The starting design was a nanobody modeled against a YolD-like family protein from Parolsenella, with its three CDR loops resting on a largely helical patch.

Target sequence: MPFSALNGYYDLVREQERTAEPRHAMTEERAERISRMLARLRKGDVISVVHYAHSAYVTTSGVVRQVDATFRTLELAGRGAAPGPRILFEDIWELDWQR

Starting nanobody, numbered sequentially rather than by an antibody scheme: EVQLQASGGGLVQAGGSLRLSCAASGSFLDIFPSAWYRQSPGKERELVAKSEYNSITYADSVKGRFTISNDAAKNTVDLQMNSLKPEDTAVYYCNANLFVIRGGGLSLEDVWGQGTQVTVSS

This is the structural model for those sequences.
Amino acid sequence: MPFSALNGYYDLVREQERTAEPRHAMTEERAERISRMLARLRKGDVISVVHYAHSAYVTTSGVVRQVDATFRTLELAGRGAAPGPRILFEDIWELDWQR
Amino acid sequence: EVQLQASGGGLVQAGGSLRLSCAASGSFLDIFPSAWYRQSPGKERELVAKSEYNSITYADSVKGRFTISNDAAKNTVDLQMNSLKPEDTAVYYCNANLFVIRGGGLSLEDVWGQGTQVTVSS
């Protein structure tokens, strides 16, 4: 690989280390709360999701498009022509209705 | 280990009713989504009824006669079958997705029950 590709690798590693936080341990109480909400979501619900993305927790808000049991994803509607976020169940830490 | 156990099959006259029940047991948090399928000899398995997060889907051939429901207190997925016809004769299979914790995160286990025979005599 060219020298520039190696530099890109180091940048990604450093960024991961700077922003990295470990996954939180899922408790049974929290998992129960999340699963209960997932089972009751409807298309069109406005929600907020705290989820693990790459190396850190982020908050994503949006309108529910689908809860997909096959792929184990919570899918939110996109904006305009862009596809919406798809969040793995295993990455969800917090899930709340906004409206 | 998570398991599903189907019951309620049997022999019934045309026009009669049966209630199938699929009981979930083991270590799980919640049950959803869930479905009943059926298979007659020489045919492919077909969806009968499916309960998802905010919708219920029925095969056209059973609409108005069959009702799928979940009983959270009993951890069962039930199929009420009314106005049975000989064409409903089949082995009925239940399927459910159960919320579990896997590898420190929320996950979903896809589980199938054993089949239960429903035979509708004319």

In CDR3, F99, L106 and L108 gathered around target F89, while I101 lay against target M26, E28 and A31. In CDR1, L29 and F32 followed a target helix, and D30 formed a salt bridge with target R40. CDR2 placed Y53 against target R42, Q66 and V67. Each variant below was built on the best design so far, called the parent. All structures and effects on binding are computed estimates, untested by experiment.

F32L/Y53W/F99L was evaluated for binding, and the prediction was strongly unfavorable. No reliable pose emerged. Leucine trimmed the rings that had covered target A39 (from F32) and S35, L38 and F89 (from F99), while tryptophan added bulk near target V67. Any of these could have spoiled the fit.

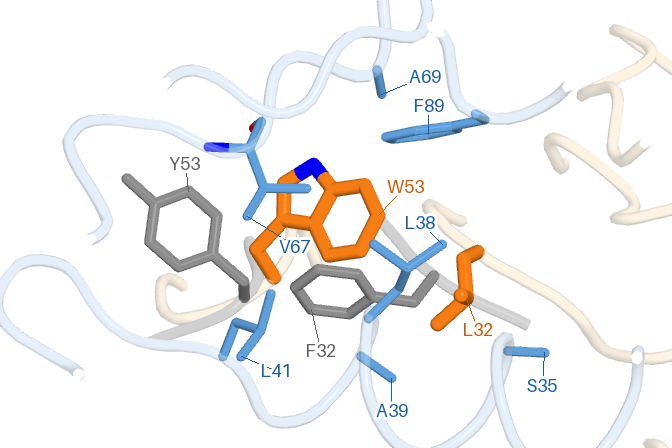
Y53W and F32L near target L38, A39 and V67, with old side chains gray, new ones orange and target residues blue. Dashes in these pictures mark polar contacts in a single prediction; the text follows the consensus of the predictions, so the two can differ.

By the model's reckoning, D30P/L108Y was a far weaker binder than the parent, and its placement was uncertain. Proline removed the charge that paired with target R40 and restricted the loop's backbone. Tyrosine put a larger ring where leucine had nestled among target A69, R72 and F89.

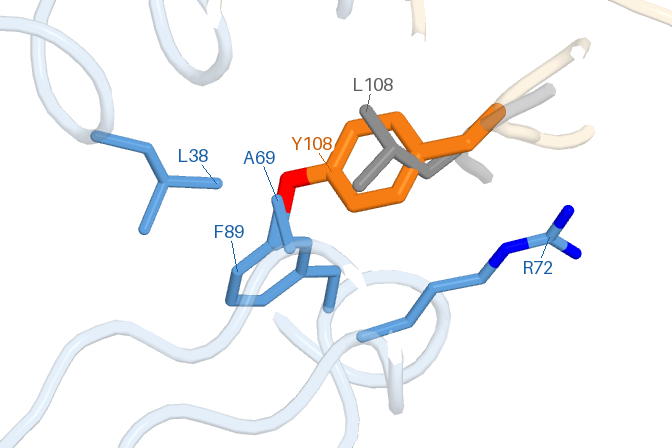
L108Y beside target A69, R72 and F89.

Taken alone, L106Y looked likely to bind much less tightly, with no dependable pose. L106 had packed against target I34, S35 and F89 while hydrogen bonding to target E90, backbone to backbone. A long, rigid ring with a polar tip may not fit such a space.

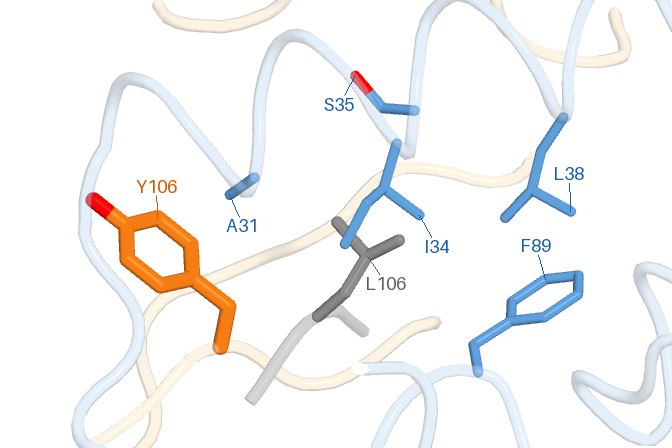
L106Y overlaid on the parent's pose, near target I34, S35 and F89.

With L106S, the modeled complex seemed far more loosely bound, and the nanobody found no clear position. Serine could in principle make the same backbone hydrogen bond, but is too small and polar to cover target I34 and F89. Together with the tyrosine result, this suggested that both size and hydrophobicity mattered here.

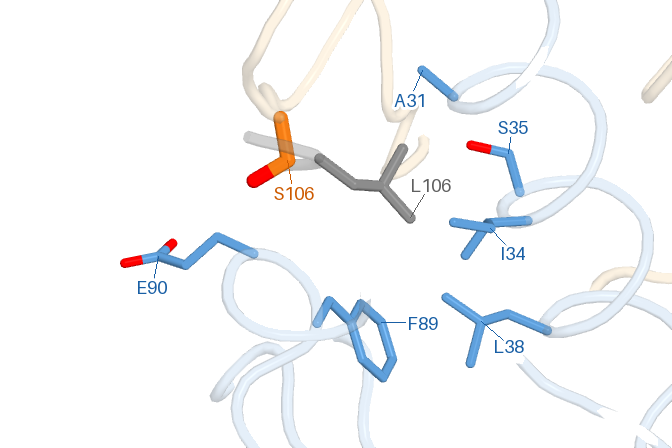
L106S among target I34, F89 and E90.

When F32R/G105E/L106P went into the binder, predicted affinity fell sharply, leaving no trustworthy pose. Proline lacks the backbone NH that may have supported L106's bond to target E90. Glutamate also brought a negative charge near E90, and arginine replaced a nonpolar ring on target A39, so there were several possible causes.

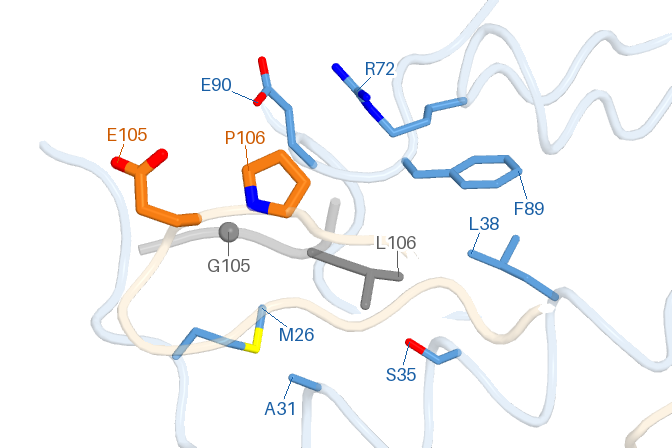
L106P and G105E near target M26, F89 and E90.

For F99L/L106F/L108I, the computed verdict was strongly unfavorable, and the model could not settle on an arrangement. All three residues around target F89 stayed hydrophobic but changed shape. Being greasy was apparently not enough for this cluster.

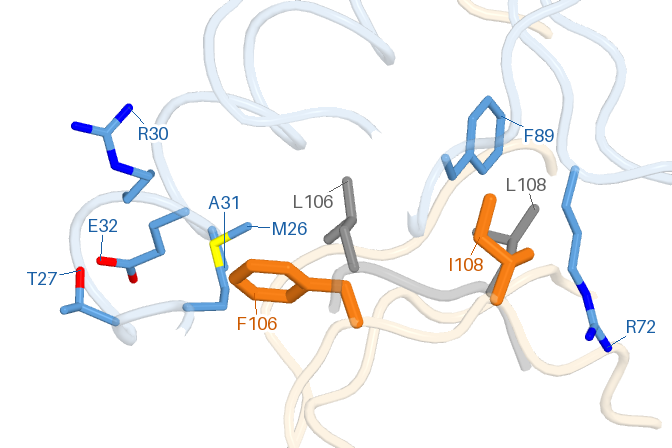
L106F and L108I overlaid on the parent's pose, with target A31, R72 and F89.

The model rated L29N/F99M/S107R a much weaker binder than the parent and could not dock it convincingly. Asparagine made the contact with target A31 and E32 polar, and methionine replaced F99's flat ring with a flexible chain. Arginine at 107, where serine had only grazed target R72, may have added repulsion.

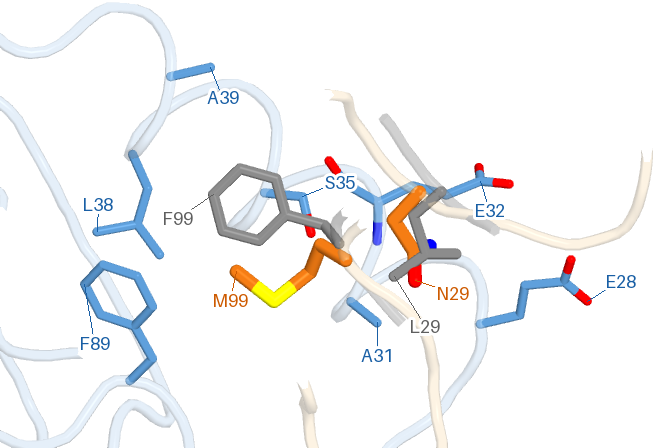
F99M and L29N near target A31, E32, L38 and F89.

Y53N/G105R, according to the prediction, may well bind more tightly, and it became the parent. N53 gave up tyrosine's packing on target R42 and Q66, stayed against V67, and gained a hydrogen bond to the backbone of L41. Where glycine had hardly reached the target, R105 formed a salt bridge with E90 and packed against R23, despite their like charges. Binder L106 lost contact with target S35. Either new polar interaction could have explained the gain.

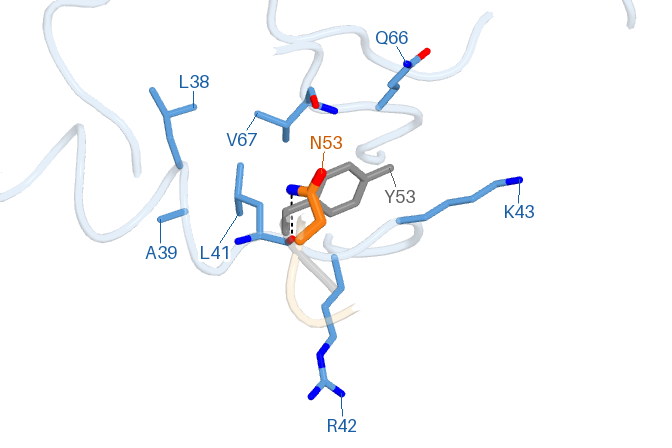
Y53N beside target L41, R42, Q66 and V67.

With N54S/G104I, the predicted complex seemed far looser and had no well-defined pose. N54 had only brushed target R40 and R42, and G104 target M26, so the contacts did not explain the drop. Perhaps CDR3 needed glycine's backbone freedom, which branched isoleucine restricts.

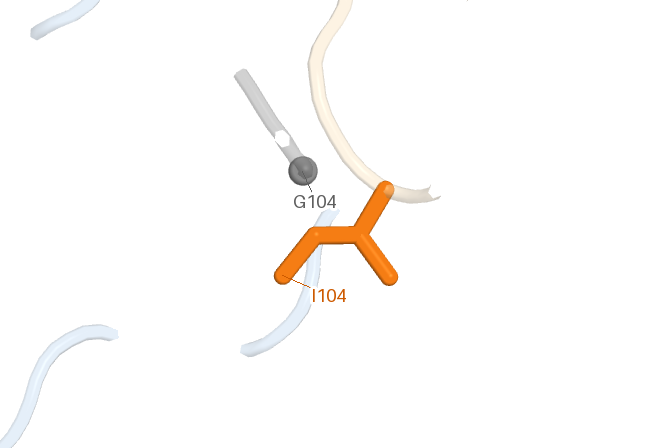
G104I overlaid on the parent's pose, with no target residue close enough to draw.

Putting F99Y/L106G into the binder lowered expected affinity steeply, and no credible pose remained. Tyrosine added a hydroxyl near nonpolar target L38 and F89, while glycine removed the side chain covering I34. The latter fit the serine result, though the two mutations were not separated.

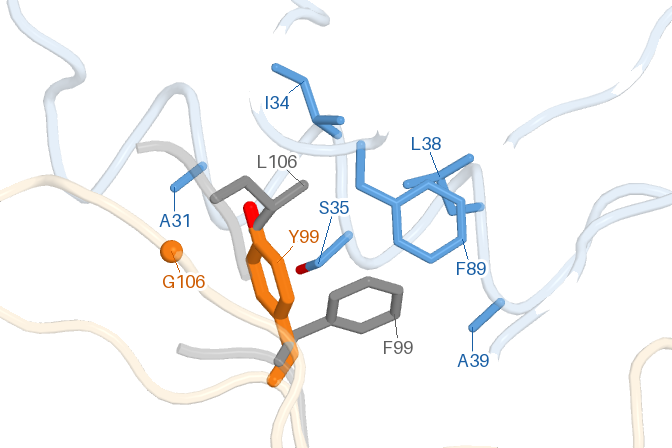
F99Y and L106G overlaid on the parent's pose, near target I34, L38 and F89.

E52Y/G104R/L108W was assessed next, and the computed call was heavily unfavorable, with the binding mode unresolved. Tryptophan may have crowded leucine's site among target A69, R72 and F89. The other mutations enlarged residues that had scarcely met the target, E52 near V67 and G104 near M26.

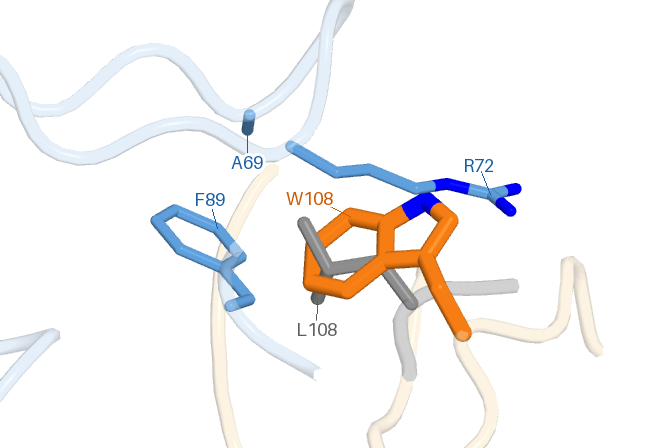
L108W beside target A69, R72 and F89.

By the model's estimate, D30V/P33A/N54D was a stronger binder, and it took over as parent. V30 traded the salt bridge with target R40 for packing on S35 and R36. A33 let go of target A69, while binder F32 gained contact with L38. D54, in place of a marginal asparagine, packed on target R42 and formed a salt bridge with it. No mutation could be credited alone, but the R40 bridge was evidently dispensable in this combination.

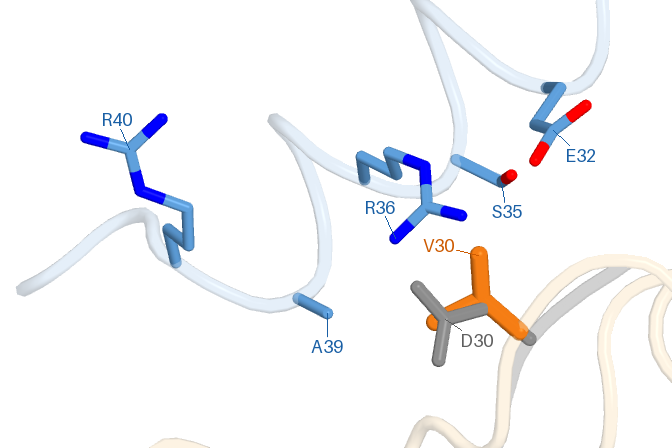
D30V near target S35, R36 and R40.

On its own, E52D was predicted to tighten binding, and it was carried forward. Glutamate had only skimmed target V67, and the shorter aspartate made no lasting target contact. Its neighbors shifted, however. N53 now packed on target A39 as well as V67, and D54 exchanged its R42 salt bridge for a hydrogen bond to the backbone of K43. Shortening the side chain may have let CDR2 seat better.

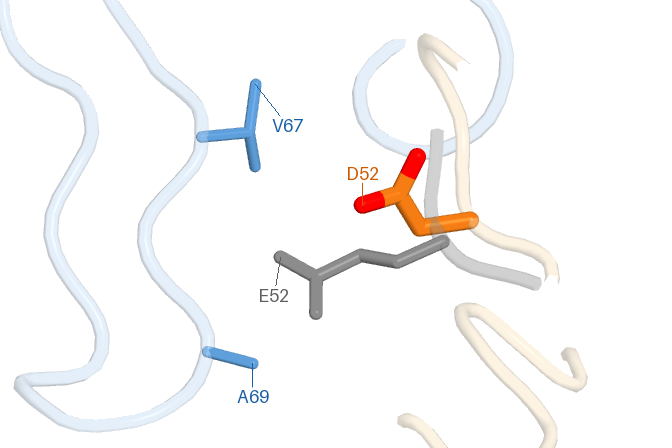
E52D near target V67 and A69.

With N53H, the modeled complex seemed more loosely bound. Histidine kept the packing on target A39 and V67 and the hydrogen bond to L41, and its own backbone added a bond to R42. But binder D54 lost its bond to target K43, suggesting that the larger ring nudged the loop at its neighbor's expense.

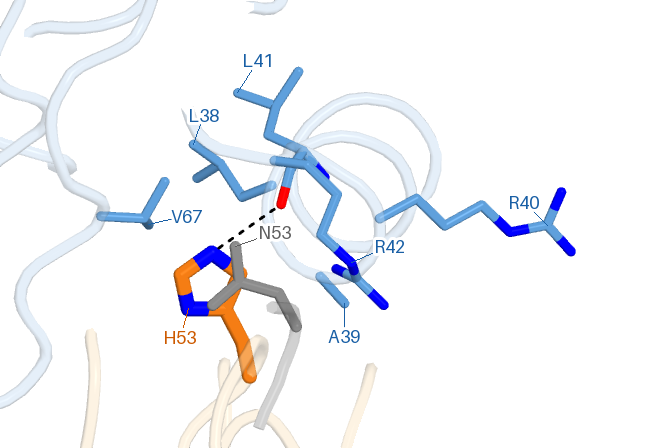
N53H among target A39, L41, R42 and V67.

When N53L/N97Y was introduced, predicted affinity dropped a long way. Leucine stayed on target V67 but lost A39 and, having no polar group, the hydrogen bond to L41. Binder D54 again lost target K43. In CDR3, Y97 packed on target A69, which asparagine had hardly reached, but that evidently did not compensate.

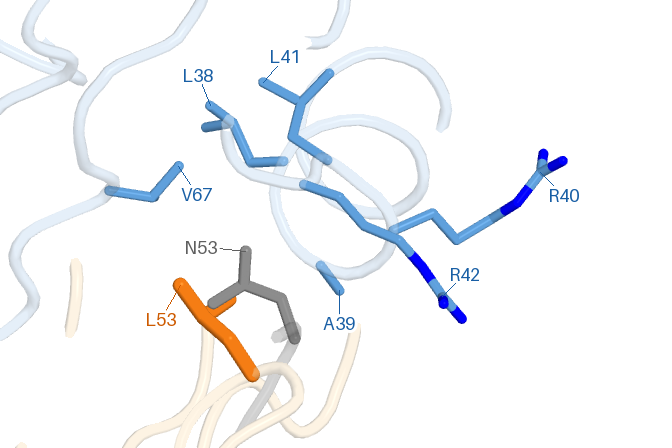
N53L near target A39, L41 and V67.

R105Q was evaluated, and the predicted effect was about neutral, so the parent stayed. Glutamine gave up the salt bridge to target E90 but still packed against it. It also shed the like-charge contact with target R23 and hydrogen bonded to the backbone of H24. These changes may have roughly canceled.

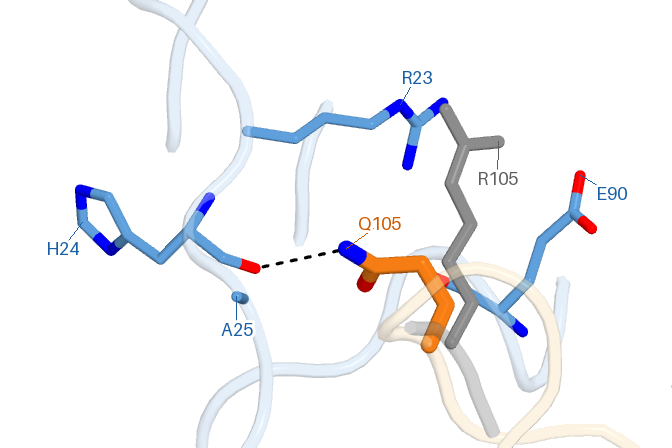
R105Q beside target R23, H24 and E90.

The best design overall carried D30V/P33A/E52D/Y53N/N54D/G105R. It had a confidently modeled interface and was predicted to bind far better than the start.

Final nanobody: EVQLQASGGGLVQAGGSLRLSCAASGSFLVIFASAWYRQSPGKERELVAKSDNDSITYADSVKGRFTISNDAAKNTVDLQMNSLKPEDTAVYYCNANLFVIRGGRLSLEDVWGQGTQVTVSS

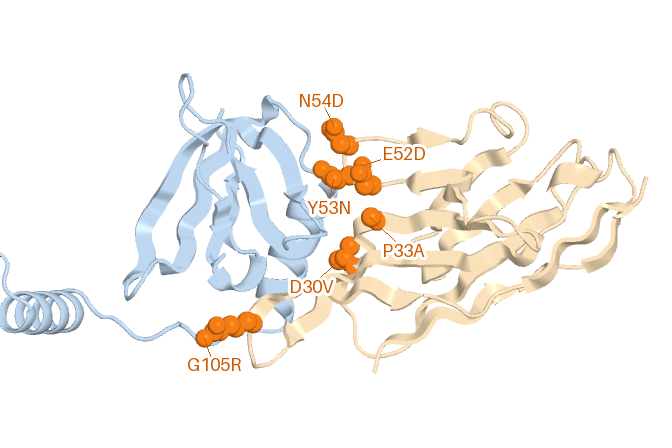
The final complex, with the target pale blue, the binder pale orange and the mutated side chains as orange spheres.

For this target, the predictions favor a closely fitted hydrophobic core of binder F99, L106 and L108 around target F89, with backbone hydrogen bonds to E90 and R72. The evidence is clearest for leucine at 106, since 99 and 108 changed only alongside other mutations. The favored design also lays nonpolar L29, V30, F32 and I101 along the target helix.

At the edges, the predictions favor compact polar residues in CDR2: a short aspartate at 52, with N53 and D54 bonding to the backbone of target L41 and K43. Position 105 accepts arginine or glutamine beside target E90, so a positive charge there seems optional. They argue against resizing the core residues, putting histidine or leucine at 53 and, more tentatively, replacing G104 with a bulky side chain.